Student: Which surface of the target does this nanobody cover?

Tutor: The target is a DUF305 domain-containing protein from Sphingobacteriaceae, and the nanobody lies across two methionine-rich helical stretches and the loops beside them. All the structures and outcomes we discuss are model predictions, not laboratory measurements.

Student: Here are the sequences, numbered sequentially along each chain rather than by an antibody scheme.

Target: MKITHFLILSTTLSISMTSCSNPSTKQNDVHSEMNHDSMSSNVMDTSSSHGSGTSGAMNKMMSDMHQIQMTGNVDVDFAMMMKAHHQGAVDMAKEELRSGTADQVKSMAGKIVDAQEKEIDELNNFIESHKRPQKDYDPMNKEVGFGKVMNRNMTMMMDMPKAEDGSTDQQFARMMLPHHRSAVFMAEGFVQSGKDPKLLAMSKKMIADQKAEIKELQDWLSSIGPNPNR

Starting nanobody: QVQLVESGGGSVQAGGSLRLSCAASGSVPTLNIAGWYRQAPGKQRELVAAITIDGGTNYADFVKGRFTISRDNAKNTVYLQMNSLKPEDTAVYYCKAVSWTTGSNRGYYQYWGQGTQVTVSS

Here is the predicted structure of the unmutated complex.
């Protein structure tokens, strides 16, 4: 009989924090980049201009996600990462709506925009109301817990395709598959470690919805076979 | 700018070992994640293993336990030690690396090697 011991006893460290651990650092550092105003543009810098396509949206998402500074709170770190991840899906789906031709794929893209813009708002509201979160995990520990989840998610996102052949519809579907698989993986990890009841409920819905969308995207890609012009 | 060059591929009998190397040259930025993909004839390209600059690893389920990824950051080189090779491991193996920058010039960049053939005969 093998001896497999699971030490499940958690030390609950419960420290409620006010909302001021980084009081208004005024993003002093960030803002020094200064091309800011043209930003905006905001929504659009050069790499994400409406002319850059699905690849541009993906690259911007990846850049934004890697700029995120982990706070050491599972709920907040998940919300920040998932918000940026969702924005990438919305940007890709909007490109599909603009340039795609397959009605089924454009319908899927529209549903993604509607659902994920709503989730972005909810994630953002959570982030804004938790500006000084209590630390409850070590993001530098890649071997256990949510640190392991985020490390694996980081390497899974390396699997994002770069080169896209085929129609806008095909590019969207091929890009969205690994995007959604990564989202499901991250959300499943969050369900194991997260604490906020609203984020947990949102994450469980997100897992179910995005698994269904993966199946729809896979089925559509299979239906067009290797000869997309037929 | 950045070129990734794979080496160490070749032919080997089932049960044998190979060690792949991928060296980055040119104006090499920080390679934040590096890894190996493979593509067998008629199949989709698939991740084999990846490693972050801090040493975090991820392995595909089909290779865990047989392959080990490692990196030498000073040499900008990533390695894949492949042991207990099976005919099903026959494929072209591609090195991939990603880099990102921070601040006002932030960007995300992907680099691919040209591939090296691994052939495992039964």
């Amino acid at each position: 009989m093998k001896i497999t011991h699971f030490l499940i006893l958690s030390t609950t460290l419960s420290i409620s924090m006010t909302s001021c651990s980084n009081p208004s650092t005024k993003q002093n550092d960030v803002h020094s980049e200064m091309n800011h105003d043209s930003m905006s543009s905001n929504v659009m810098d050069t790499s994400s201009s409406h002319g850059s396509g699905t690849s541009g949206a993906m690259n911007k998402m990846m850049s934004d996600m890697h700029q995120i500074q982990m706070t050491g709170n599972v709920d907040v770190d998940f919300a920040m990462m998932m918000k940026a991840h969702h924005q990438g899906a919305v940007d890709m789906a909007k490109e599909e709506l603009r340039s795609g031709t397959a009605d089924q794929v454009k319908s899927m893209a529209g549903k993604i925009v509607d659902a994920q813009e709503k989730e972005i708002d909810e994630l953002n509201n959570f982030i804004e109301s938790h500006k000084r979160p209590q630390k409850d995990y070590d993001p530098m520990n890649k071997e256990v817990g949510f640190g392991k989840v985020m490390n694996r998610n980081m390497t899974m996102m390396m699997d994002m395709p770069k080169a896209e052949d085929g129609s806008t519809d095909q590019q969207f579907a091929r890009m969205m598959l690994p995007h959604h698989r990564s989202a499901v993986f991250m959300a499943e990890g969050f369900v194991q470690s997260g604490k906020d009841p609203k984020l947990l409920a949102m994450s469980k819905k997100m897992i179910a919805d995005q698994k269904a969308e993966i199946k729809e995207l896979q089925d559509w890609l299979s239906s067009i076979g290797p000869n997309p012009n037929r | 700018q950045v070129q990734l060059v794979e080496s160490g591929g070749g032919s080997v009998q089932a049960g044998g070992s190979l060690r792949l190397s991928c060296a980055a040259s040119g104006s090499v930025p920080t390679l934040n994640i590096a890894g190996w993909y493979r593509q067998a004839p008629g199949k989709q390209r698939e991740l084999v293993a990846a490693i972050t600059i801090d040493g975090g690893t991820n392995y595909a389920d089909f290779v865990k336990g047989r392959f080990t990824i490692s990196r030498d950051n000073a040499k900008n080189t990533v390695y894949l030690q492949m042991n207990s090779l099976k005919p099903e491991d026959t494929a072209v193996y591609y090195c991939k690396a990603v880099s990102w920058t921070t601040g006002s010039n932030r960007g995300y960049y992907q680099y691919w090697g040209q591939g090296t053939q691994v052939t495992v005969s039964s």

We compare each mutant with the parent, the best design so far. What happens with aspartate 54 to glycine together with tyrosine 108 to arginine?

Tutor: That mutant ranks far lower. In the parent, Asp54 in CDR2 rests against target Lys142, and Tyr108 in CDR3 lies on target Met62, Ser63 and His66. The mutant has no reliable pose. Removing a carboxylate beside a lysine could hurt, as could replacing a ring with a charge beside a methionine, but we cannot separate the two.

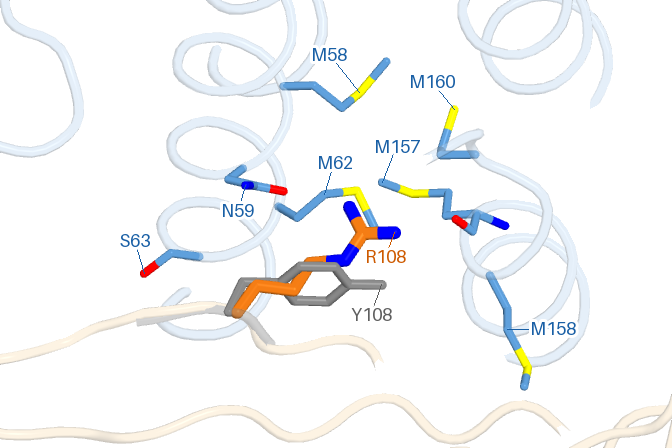
Tyrosine 108 to arginine is laid onto the parent's pose near target Met62, Ser63 and Met158, with the old side chain gray, the new one orange and target residues blue. Dashes in these pictures mark polar contacts in a single prediction; a bond that most other predictions lack is treated as absent in the text.

Student: What about threonine 101 to asparagine?

Tutor: It is predicted to be neutral. The backbone of this CDR3 residue trades a hydrogen bond with target Gln67 for one with Ser63. As the pose shifts, binder Tyr37 and Asn58 gain hydrogen bonds to target Asp159 and Arg152, while binder Arg106 and Tyr108 lose some packing. The gains and losses may cancel.

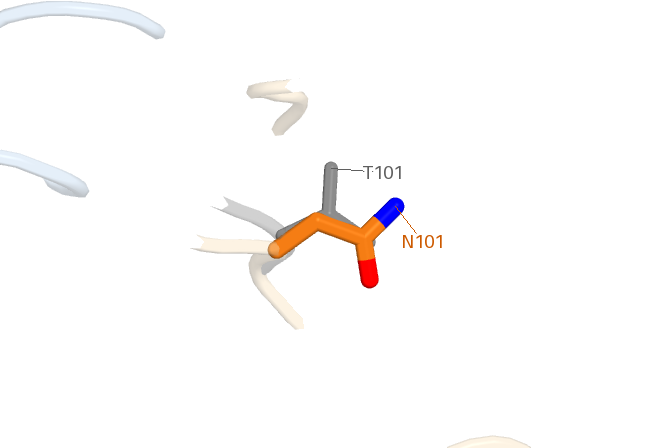
Threonine 101 to asparagine is shown with the old binder laid onto the new pose and no target residue close enough to draw.

Student: And glycine 56 to methionine?

Tutor: The ranking hardly moves. Gly56 in CDR2 only grazes target Lys142 and Asn151, whereas methionine settles against Lys142. The binder shifts, bringing Tyr108 onto target Asn59 but taking Ala50 off target Thr155. There seems to be room here, with little reward for filling it this way.

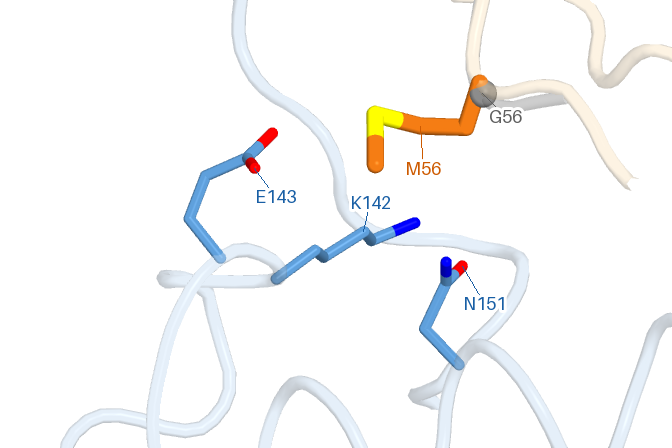
Glycine 56 to methionine is shown near target Lys142, Glu143 and Asn151.

Student: Suppose we combine aspartate 54 to tyrosine with asparagine 58 to lysine.

Tutor: The pair is predicted to be strongly deleterious. In the parent, Asn58 in CDR2 touches and hydrogen-bonds to target Thr155; the mutant cannot be placed with confidence. Lysine would bring positive charge near target Arg152, and tyrosine removes the acid beside target Lys142. Either could be responsible.

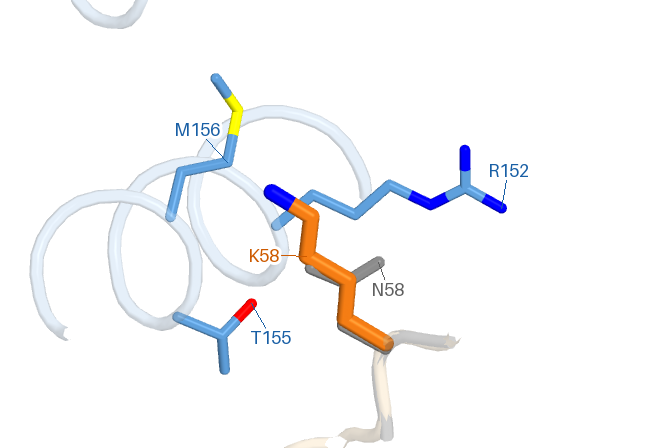
Asparagine 58 to lysine is laid onto the parent's pose near target Arg152, Thr155 and Met156.

Student: How does glycine 35 to leucine fare?

Tutor: It is expected to reduce affinity sharply. Gly35 in CDR1 makes only glancing contact with target Met158, and with leucine no convincing pose emerges. Binder Ile33, Lys96 and Val98 already surround that methionine, so the glycine may provide space that it needs.

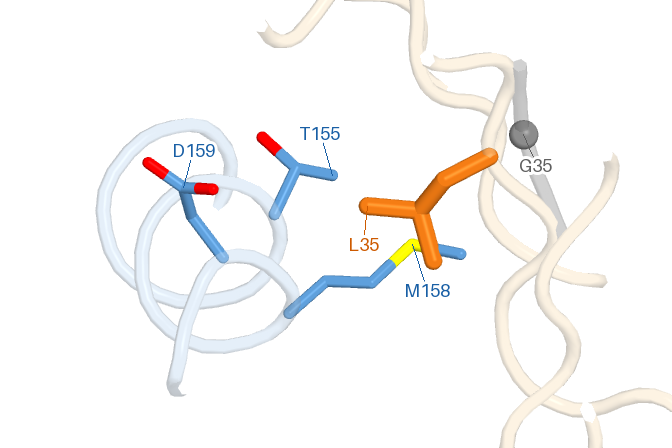
Glycine 35 to leucine is laid onto the parent's pose near target Thr155, Met158 and Asp159.

Student: What does threonine 101 to arginine do?

Tutor: This one ranks level with the parent. The backbone hydrogen bond to target Gln67 disappears, arginine merely brushes target Ser63, and binder Trp100 slips off target Met154. Since asparagine is also tolerated, the side chain at 101 probably contributes little.

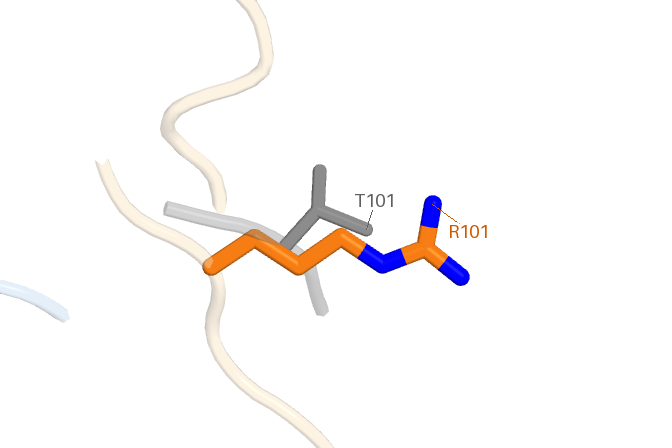
Threonine 101 to arginine is shown with no target residue close enough to draw.

Student: And glycine 35 to arginine?

Tutor: It ranks far lower. The light touch on target Met158 gives way to a complex with no dependable pose. Target Asp159 is nearby, but both a charged and a hydrophobic replacement fare badly, which suggests that size is the problem.

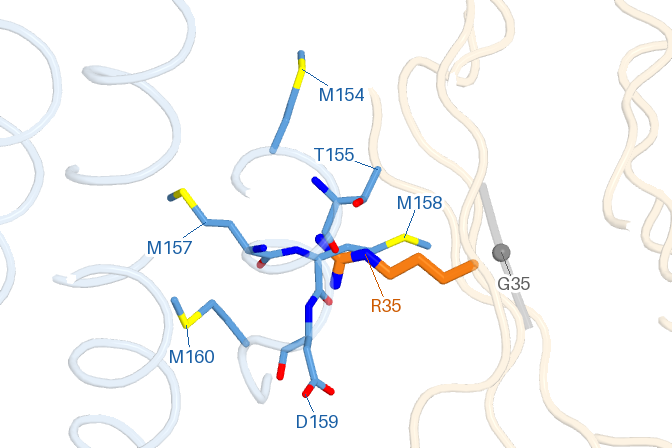
Glycine 35 to arginine is laid onto the parent's pose near target Met154, Met158 and Asp159.

Student: What about alanine 50 to leucine?

Tutor: A large drop in affinity is predicted. Ala50 in CDR2 sits against target Thr155, and the leucine mutant has no well-defined placement. A methyl group may be about all that fits against this helix, with a branched chain forcing the surfaces apart.

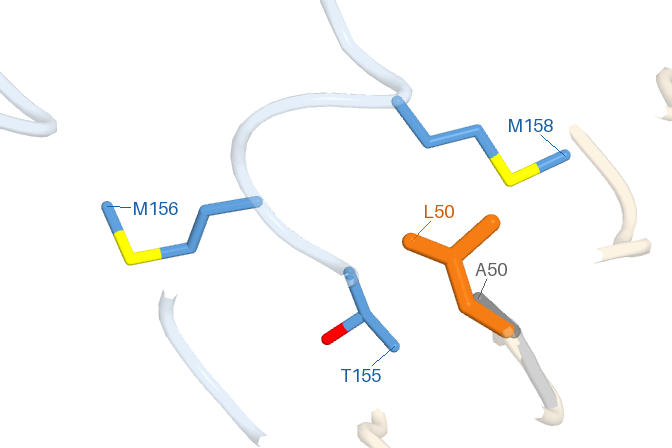
Alanine 50 to leucine is laid onto the parent's pose near target Thr155, Met156 and Met158.

Student: How about threonine 102 to tyrosine?

Tutor: The substitution is predicted to be neutral. Thr102 in CDR3 leans on target Gln67; tyrosine keeps that contact in a shifted pose and also reaches target Asn22. Touching more of the target does not automatically improve a design.

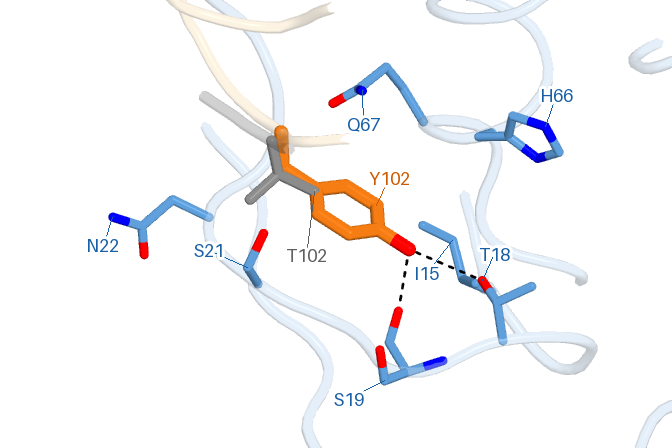
Threonine 102 to tyrosine is shown near target Asn22, His66 and Gln67.

Student: What happens with asparagine 58 to histidine?

Tutor: It is predicted to be beneficial, and this mutant becomes the parent. Histidine gives up the hydrogen bond to target Thr155 but still rests on it, while lying against and hydrogen-bonding to target Arg152. In the adjusted pose, binder Tyr37 bonds to target Asp159 and the backbone of binder Thr57 to target Asn151, although binder Tyr108 leaves target Ser63. Bonds to Arg152 and Asp159 also appear in the neutral Asn101 mutant, so the ring's packing or the Asn151 bond may be what matters.

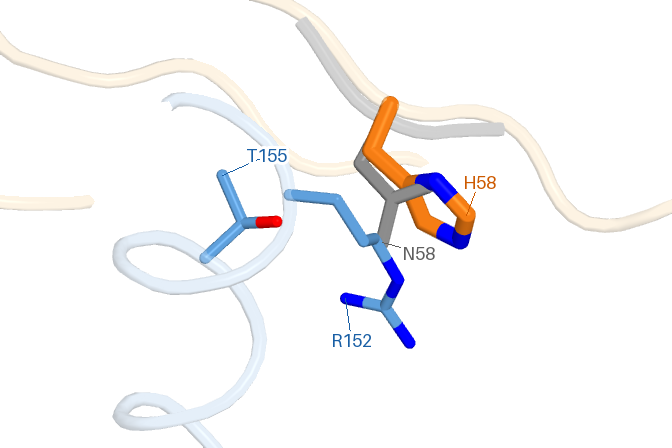
Asparagine 58 to histidine is shown with target Arg152 and Thr155.

Student: And glycine 56 to proline with valine 98 to leucine?

Tutor: Together they rank lower. Pro56 presses on target Lys142, and Leu98 in CDR3 contacts target Met158 more fully than valine does in this parent. However, the pose moves and binder Asp54 loses the salt bridge it now makes with Lys142. That loss may outweigh the added packing, though neither substitution can be singled out.

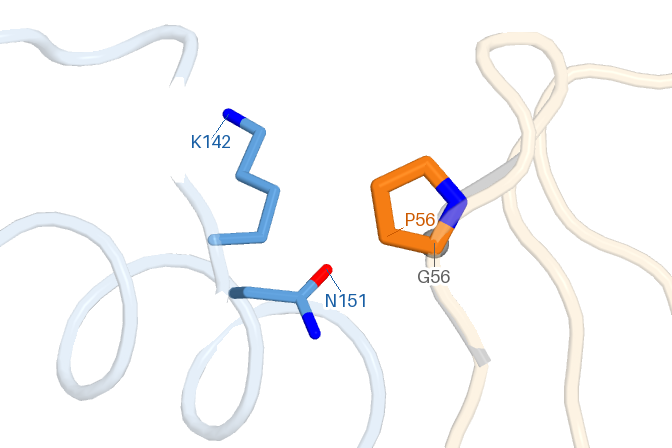
Glycine 56 to proline is shown near target Lys142 and Asn151.

Student: What about threonine 57 to valine with arginine 106 to proline?

Tutor: This pair is expected to enhance affinity, and both are carried forward. Val57 in CDR2 keeps the hydrogen bond to target Asn151, which uses its backbone and needs no hydroxyl. In CDR3, Arg106 has a backbone hydrogen bond to target Ser49 in the parent, whereas Pro106 nestles against target Asn59, Lys60 and Ser63 in a shifted pose. Proline may stiffen the loop and removes a positive charge near Lys60, but the credit belongs to the pair.

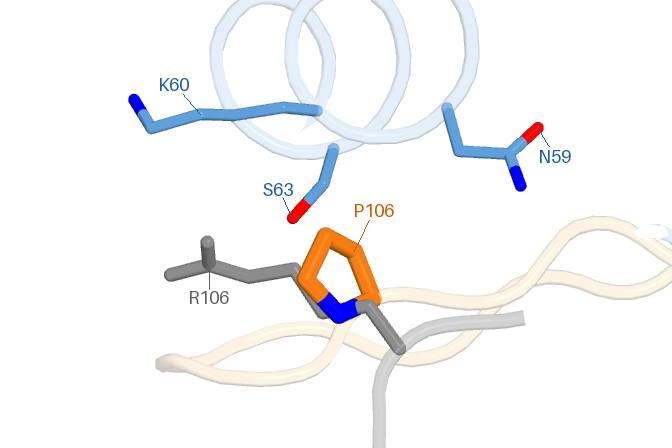
Arginine 106 to proline is shown with target Asn59, Lys60 and Ser63.

Student: How does tyrosine 108 to phenylalanine compare?

Tutor: It ranks higher and becomes the parent. Both residues make a backbone-to-backbone hydrogen bond with target Ser49 and lie on target Met62. Phenylalanine loses tyrosine's hydrogen bond to the backbone of target Met157, but the binder resettles and the ring gains contact with target Met160. A wholly nonpolar ring probably suits these methionines better.

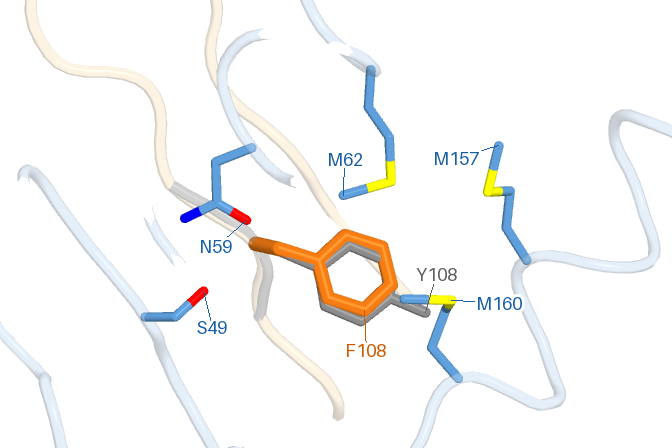
Tyrosine 108 to phenylalanine is shown near target Ser49, Met62, Met157 and Met160.

Student: And threonine 101 to asparagine with asparagine 105 to lysine?

Tutor: No real change is predicted, so the parent stays. Where Thr101 only skims target Ser63, Asn101 hydrogen-bonds to it and, through its backbone, to target Asn59. Lys105 in CDR3 loses asparagine's bond to the backbone of target Gly51 and finds no stable partner. Elsewhere, binder Asp54 swaps its Lys142 salt bridge for a hydrogen bond to target His66, and binder Ile33 leaves target Met154. The interface seems rearranged without net gain.

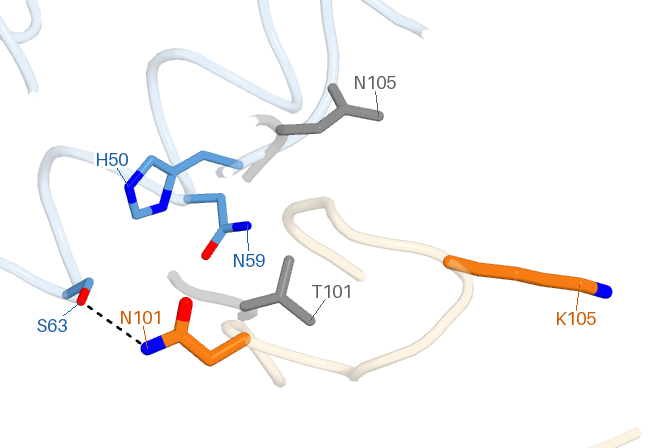
Asparagine 105 to lysine and threonine 101 to asparagine are shown near target His50, Asn59 and Ser63.

Student: What does isoleucine 33 to arginine do?

Tutor: It is predicted to be severely deleterious. Ile33 in CDR1 sits against target Met154 and Met158, and arginine leaves the pose unresolved. Burying a long, charged side chain against those nonpolar residues is probably costly.

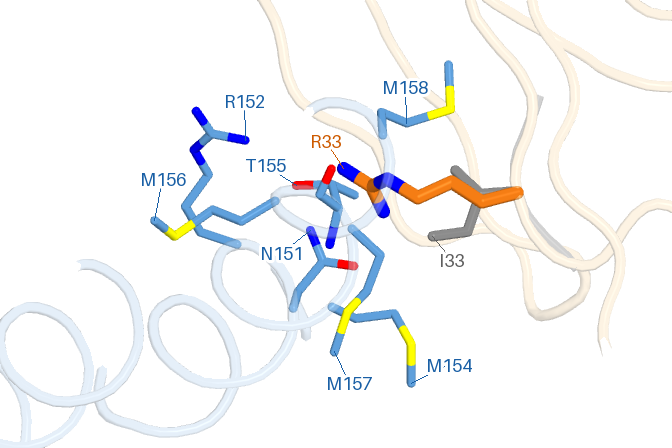
Isoleucine 33 to arginine is laid onto the parent's pose near target Met154, Thr155 and Met158.

Student: And tyrosine 109 to tryptophan?

Tutor: It ranks about the same, and the parent is kept. The CDR3 ring moves from target Ser48 to His50, while binder Gly103 gains a backbone hydrogen bond to target Ser63 and binder Phe108 reaches target Met157. The contacts do not explain why this brings no benefit.

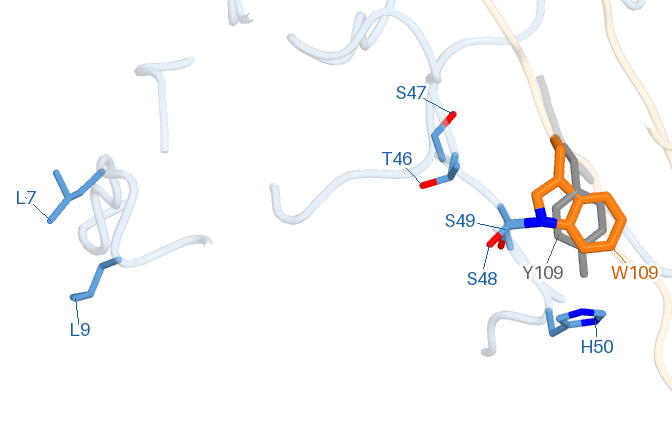
Tyrosine 109 to tryptophan is shown near target Ser48, Ser49 and His50.

Student: Which design is best overall?

Tutor: The one carrying asparagine 58 to histidine, threonine 57 to valine, arginine 106 to proline and tyrosine 108 to phenylalanine. It ranks far higher than the start, and its interface is predicted with confidence.

Final nanobody: QVQLVESGGGSVQAGGSLRLSCAASGSVPTLNIAGWYRQAPGKQRELVAAITIDGGVHYADFVKGRFTISRDNAKNTVYLQMNSLKPEDTAVYYCKAVSWTTGSNPGFYQYWGQGTQVTVSS

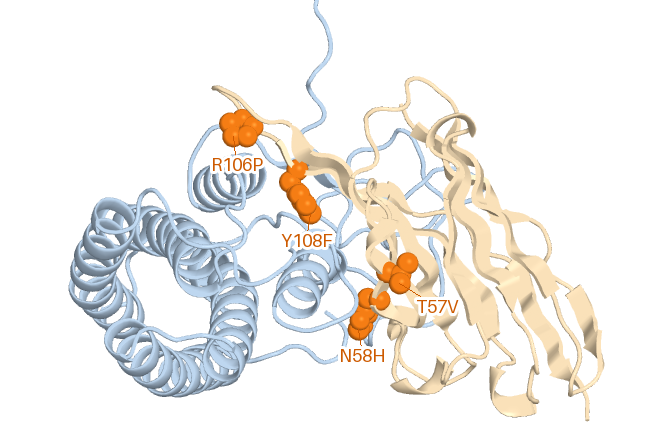
The whole final complex is shown with the target pale blue, the binder pale orange and side chains that differ from the start as orange spheres.

Student: So what does this target want from a binder?

Tutor: The predictions favor nonpolar packing on its methionines. Binder Ile33, Val98 and Trp100 cover target Met154 and Met158, with Tyr37 and Lys96 hydrogen-bonding to the Met158 backbone, while Phe108 suits target Met62 and Met160. Around that core, they favor histidine at 58 against target Arg152 and Thr155, and Val57 with Pro106, supported only as a pair. Asp54 looks worth keeping for target Lys142, although it is never changed alone.

They also favor keeping Gly35 and Ala50 small. Avoid bulk there and arginine at 33, and be wary of positive charge at 58 or 108, where the evidence comes only from double mutants. Binder positions 101, 102 and 109 tolerate the substitutions tried, but extra contacts there bring no predicted gain.